Editing a nanobody against an SgcJ/EcaC family oxidoreductase

The target, an SgcJ/EcaC family oxidoreductase from Bacteroidota (possibly one domain of it): MSTHKLTLCLFLVFVSFSSFAQGGSQAIERDKTAIDSQVNRMVSDWNTHEFKNMDAYVTEDVDWVNIVGMWWKGKAEVKSSHQTGFDYFFKGVPFTRKSLDIRFLTSDVAIAHLVCHVGSLFPPDGIDRVTNRTPETDNLLTLVYVKKNGTWLLSSGQNTLIDPRATKLPTTH

The starting binder, a 115-residue nanobody: QVQLVESGGGLVQAGGSLRLSCAASGFSFGFLMMAWYRQAPGKEREWVAAIIVINDDTKYADSVKGRFTISRDNAKNTVYLQMNSLKPEDTAVYYCYVFSYKQYWGQGTQVTVSA

The target's site includes strand residues M70, W72 and L161, helix residues E77, Y88 and F89, and loops carrying I67, V68, P123, P124 and T131 through P135. The nanobody meets it with all three binding loops, or CDRs. Numbering runs sequentially along each chain rather than following an antibody scheme.

Every structure and outcome here is computed, and none has been measured. Each candidate edits the working design, meaning the best binder so far, and is compared with it.

The first candidate is D57M/K59D, in CDR2. In silico, its affinity declines. Position 57 only grazes the target with either side chain. The binder's K59, though, hydrogen bonds to the backbone of target R133, while aspartate merely rests against T131. Losing lysine's long reach and hydrogen bond donor is a plausible cause.

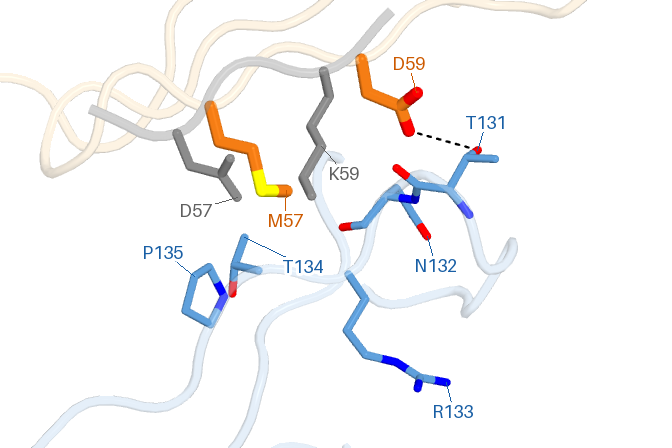
D57M/K59D beside target T131 through P135, with old side chains gray, new ones orange and target residues blue. The close-ups each come from a single predicted structure, whose polar contacts are dashed; a bond that most other predictions lack is treated as absent in the text.

Next comes I54K/F99W, in CDR2 and CDR3, and the prediction is a large regression. The binder's I54 sits against target I67 and L161, and its F99 against Y88 and F89. The variant cannot be placed reliably. A charge on a greasy patch or an oversized ring could each be responsible.

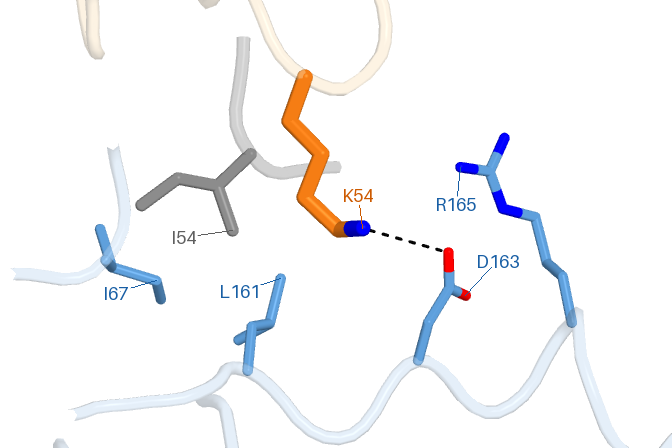
I54K with target I67, L161, D163 and R165.

If I had to sum up the prediction for S100L/Q103Y, it would be much worse. These CDR3 residues start with only faint contacts, S100 with target V68 and M70, and Q103 with Y88. With both enlarged, no dependable binding arrangement emerges, and the old contacts don't explain why.

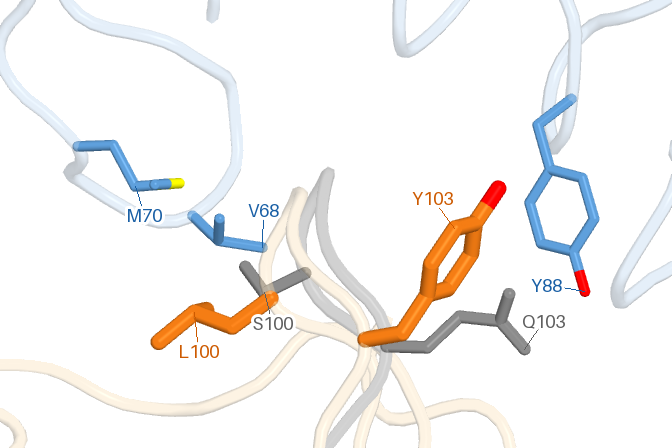
S100L/Q103Y laid onto the earlier pose, near target V68, M70 and Y88.

With I52V/Y101N, the modelled affinity is higher, and this becomes the working design. In CDR2, valine keeps isoleucine's contact with target P123 and trades T134 for F89. In CDR3, Y101 lies across target N66, M70, W72, G85 and F90, whereas asparagine hardly reaches the surface.

The binder also shifts. Its F29 gains target W72 and E77 and its framework Y37 gains P124, while G30 loses a backbone hydrogen bond to V68 and I54 leaves L161. Smaller side chains may let it settle better, though neither edit can be credited alone.

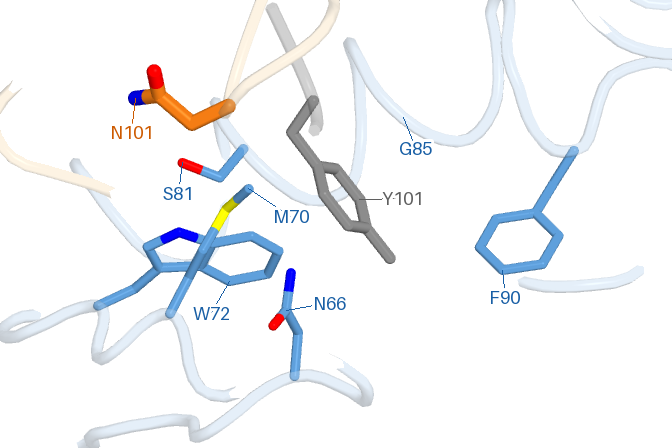
Y101N among target N66, M70, W72, S81, G85 and F90.

Variant F29W/G30N, in CDR1, behaves in the prediction about like the working design, so it is set aside. Asparagine adds a hydrogen bond to the backbone of target V68, which glycine was not making. Tryptophan keeps M70 but gives up phenylalanine's contacts with W72 and E77. Gains and losses may cancel.

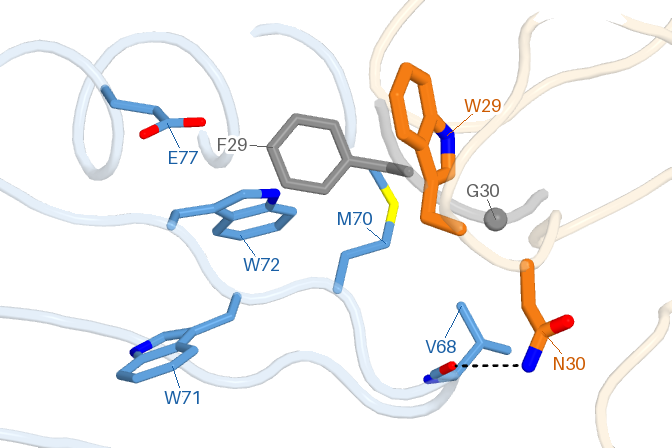
F29W/G30N near target V68, M70, W72 and E77.

In silico, G30Y/N101Y falls far below the working design. Both original residues sit lightly near target M70, and with two tyrosines the complex becomes uncertain. The starting binder accommodates Y101, so suspicion falls on a ring at 30, or on how either ring suits the shifted binder.

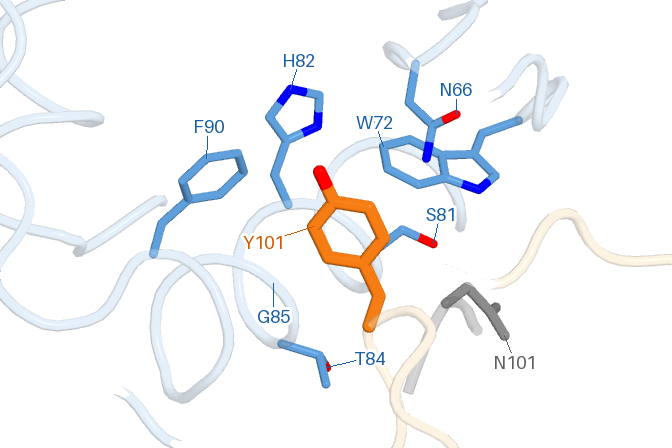
N101Y laid onto the earlier pose, near target N66, W72, S81 and F90.

For G30T/Q103R, the prediction is an improvement, and both edits carry forward. Threonine brushes target V68 as well as the M70 that glycine grazed. By now the binder's Q103 lies against target Y88 and hydrogen bonds to it, and arginine does the same. Its flat, charged tip may suit that aromatic ring better. Elsewhere, binder I54 regains L161 and S100 meets M70, while F29 slips off W72 and E77. The contacts don't single out a cause.

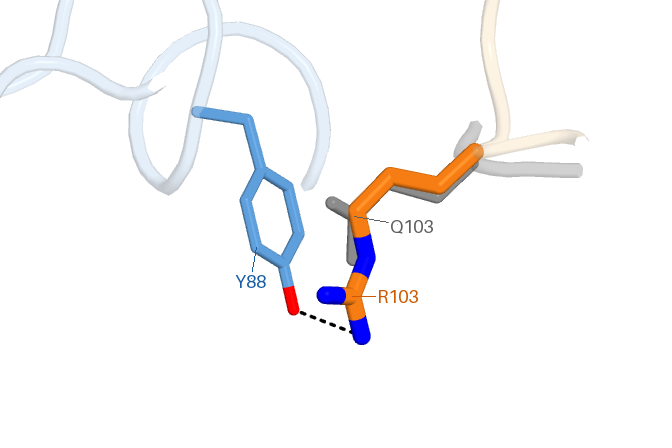
Q103R beside target Y88.

My verdict on the prediction for A50D is much worse. Both alanine and aspartate at this CDR2 position touch target P123, but a proline ring offers a carboxylate no partner, so burying the charge is probably costly. The binder's L32 and V52 also lose target F89, and its K59 loses T134.

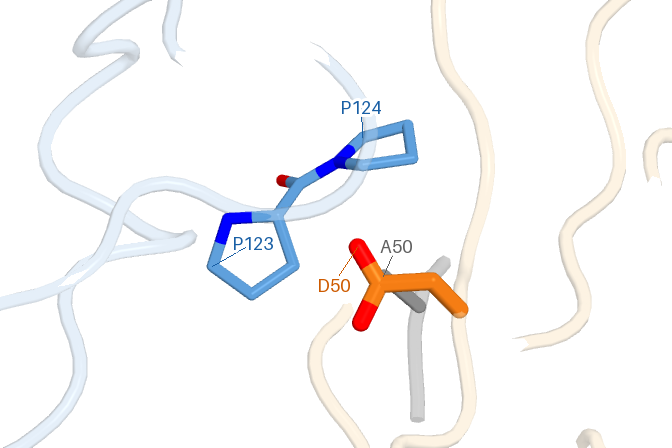
A50D beside target P123 and P124.

With F29Y, the computed affinity seems about the same, and the edit is not kept. Phenylalanine has no stable contact at this stage, while tyrosine lies against target M70 and W72 and hydrogen bonds to E77 and the W71 backbone. The binder's L32 gains M70 as S100 loses it. These richer contacts leave the tie unexplained.

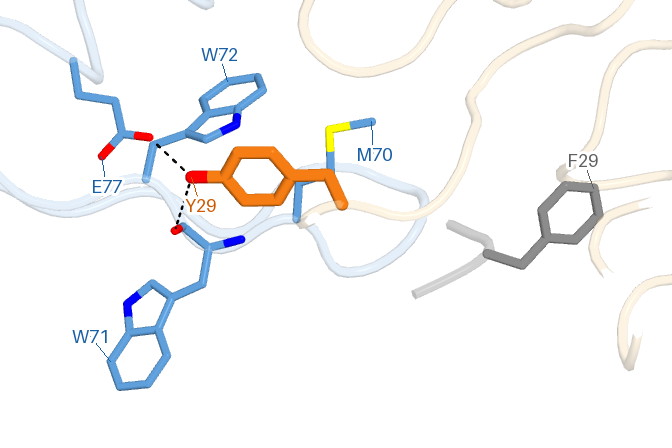
F29Y near target M70, W71, W72 and E77, with the old binder laid onto the new pose.

Variant A35L/D57N is predicted to be a badly compromised binder. A35, in CDR1, touches target P124, while D57 only skims T134 and P135. The variant finds no convincing placement. Leucine crowding the proline is the likelier explanation, though the edits are not separated.

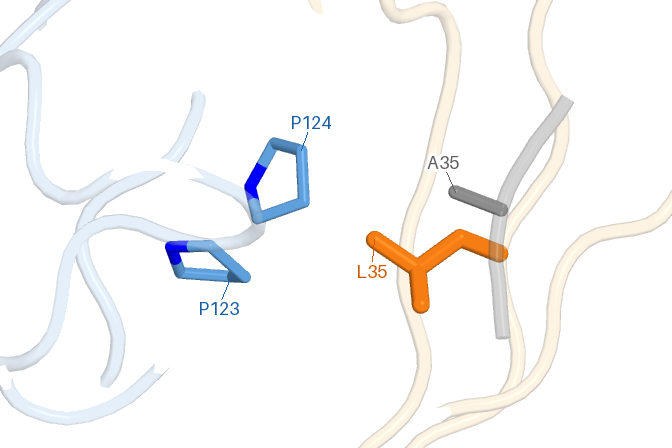
A35L beside target P123 and P124.

In silico, M33S improves affinity and joins the working design. Methionine at this CDR1 position touches target F89, P123 and P124, and serine keeps F89 and P124. The binder's V52 lets go of F89, but its Y37 gains a hydrogen bond to target D125. A shorter side chain may let the proline loop nestle closer to the framework.

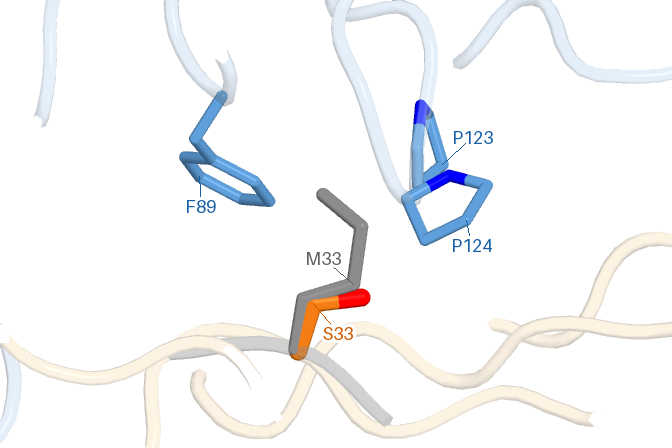
M33S with target F89, P123 and P124.

For A50F, the prediction is a steep regression. The ring keeps alanine's contacts with target P123 and P124 and adds N132. However, binder S33 loses P124, and K59 loses both T134 and its hydrogen bond to R133. The ring probably wedges the loop away. Together with A50D, this suggests that position 50 needs to be small and uncharged.

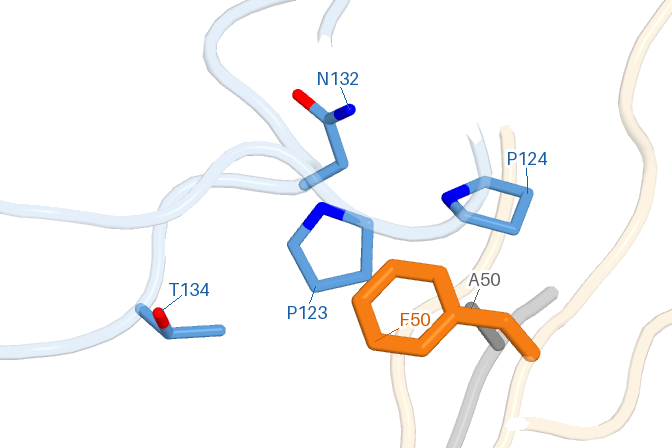
A50F among target P123, P124, N132 and T134.

In a word, the prediction for L32M/S33F is worse. In CDR1, methionine adds target I67 to leucine's V68 and F89, and phenylalanine adds P123 to serine's F89 and P124. Binder Y97 even gains a hydrogen bond to the P124 backbone. The contacts don't account for the decline, but it fits a preference for a small residue at 33.

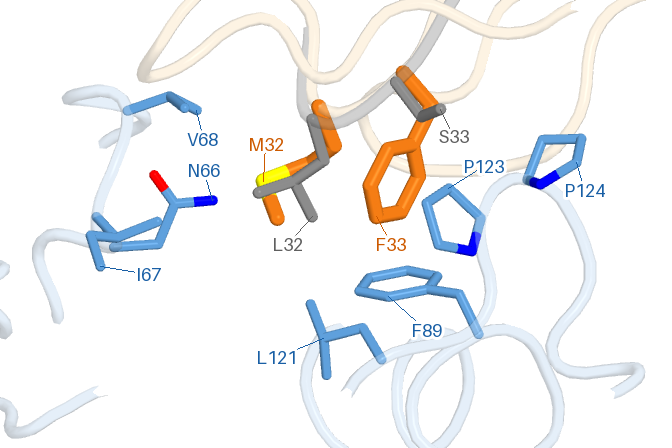
L32M/S33F near target I67, V68, F89, P123 and P124.

With S33E/S100A, the expected affinity is far lower. Position 100 only skims target M70 either way. Glutamate at 33 reaches P123 in addition to F89 and P124, putting a charge among nonpolar rings. That is the likelier problem, and new contacts from binder V52 and K59 apparently cannot compensate.

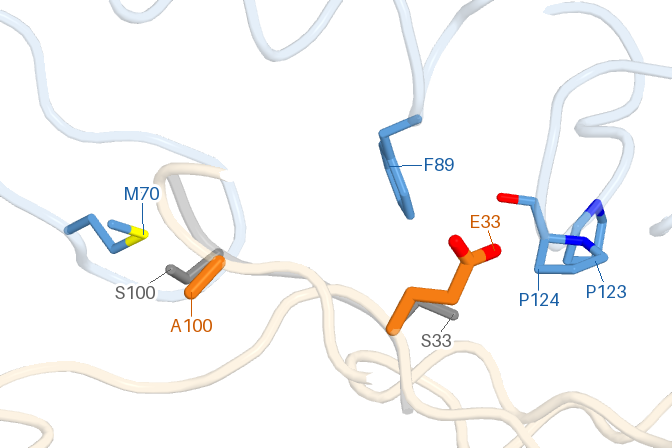
S33E/S100A with target M70, F89, P123 and P124.

Variant F31S/V52L also behaves as a much weaker binder in the prediction, with no trustworthy complex to inspect. F31, in CDR1, has only glancing contact with target V68 and M70, while V52 rests against P123. Leucine may fit poorly where valine and isoleucine, which branch nearer the backbone, are tolerated. Alternatively, F31 may help shape its own loop.

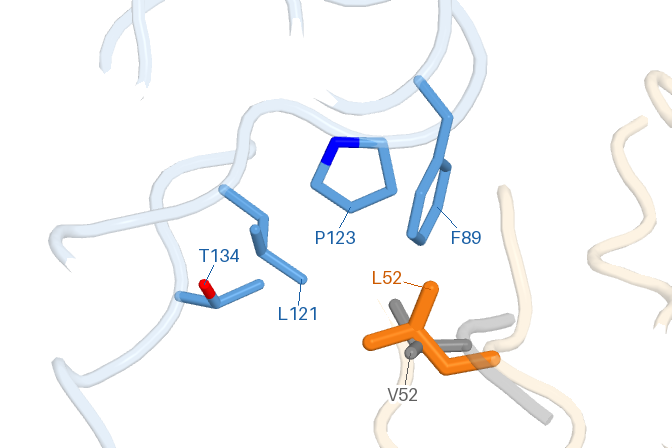
V52L laid onto the earlier pose, near target F89, L121, P123 and T134.

In silico, A35S/S100Y drops sharply and cannot be positioned with confidence. It replaces the methyl group against target P124 with a more polar side chain, and puts a large ring where serine just brushes M70. Either could hurt, although the second echoes the earlier candidate carrying S100L.

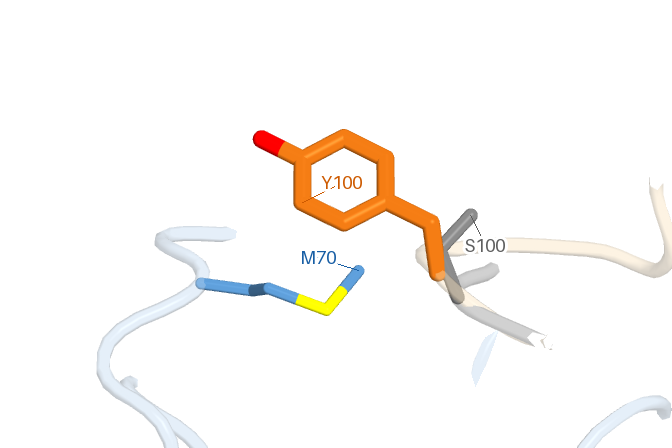
S100Y near target M70.

For A35M/I54V, the prediction is a major regression, again without a credible placement. Methionine adds bulk where alanine meets target P124, and valine shortens the side chain that reaches I67 and L161. Crowding at one spot and a gap at the other are both plausible.

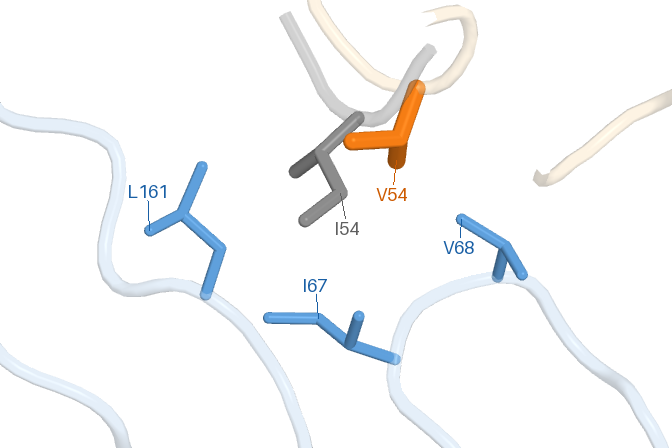
I54V laid onto the earlier pose, near target I67, V68 and L161.

Summed up in a word, the prediction for F29Y/T30N is better, and both edits are kept. Tyrosine replaces a phenylalanine with no lasting contact, lying against target M70 and W72 and hydrogen bonding to E77. By this stage threonine at 30 touches target V68 and hydrogen bonds to its backbone, and asparagine preserves both interactions. F29Y alone was neutral earlier, so the gain may depend on N30, on the intervening M33S, or on both.

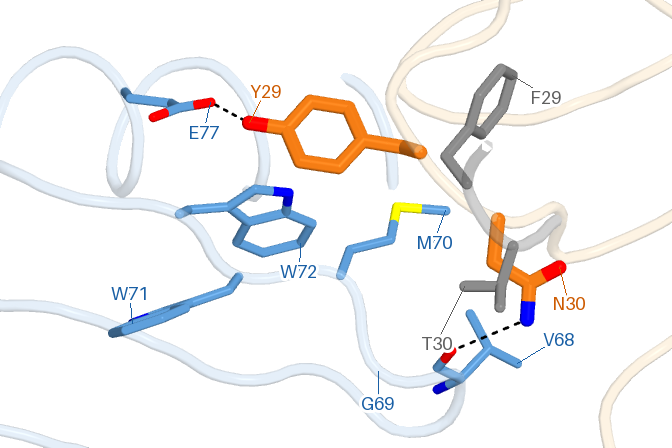
F29Y/T30N beside target V68, M70, W72 and E77.

That candidate is the best overall. It differs from the start by F29Y/G30N/M33S/I52V/Y101N/Q103R, and it is predicted to bind far better, with a confidently modelled interface.

The final sequence: QVQLVESGGGLVQAGGSLRLSCAASGFSYNFLSMAWYRQAPGKEREWVAAIVVINDDTKYADSVKGRFTISRDNAKNTVYLQMNSLKPEDTAVYYCYVFSNKRYWGQGTQVTVSA

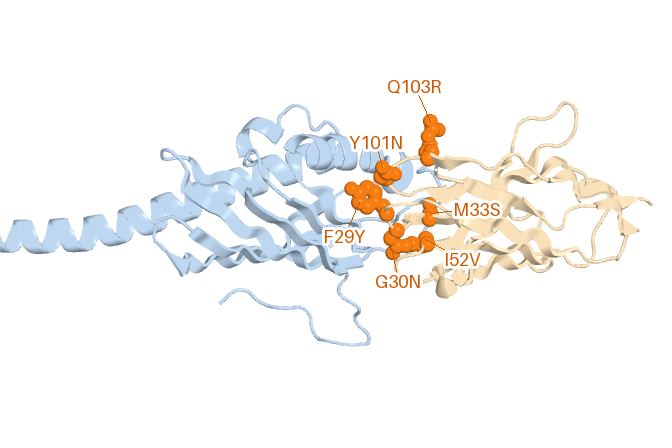
The final complex, with the target pale blue, the binder pale orange and side chains that differ from the start as orange spheres.

Above all, the predictions favor a close, uncharged fit around target P123 and P124. That means small binder residues, S33, A35, A50 and V52, surrounded by aromatic Y37, W47 and Y97, with Y37 also hydrogen bonding to target D125. The evidence is most direct at 33 and 50, where single edits were tested.

Elsewhere, the favored design meets greasy surfaces with hydrophobic side chains: binder L32 on target V68 and F89, I54 on I67 and L161, and F99 on Y88 and F89. Hydrogen bonds complete the interface, from binder Y29 to target E77, N30 to the V68 backbone, K59 to the R133 backbone and R103 to Y88.

The predictions argue against bulk or negative charge at binder position 50 and probably at 33. More tentatively, since these edits came in pairs, they discourage replacing A35, I54 or K59, or putting large side chains at 30 or 100. On this target, a side chain that touches more often fares no better than a smaller one that leaves its neighbors room.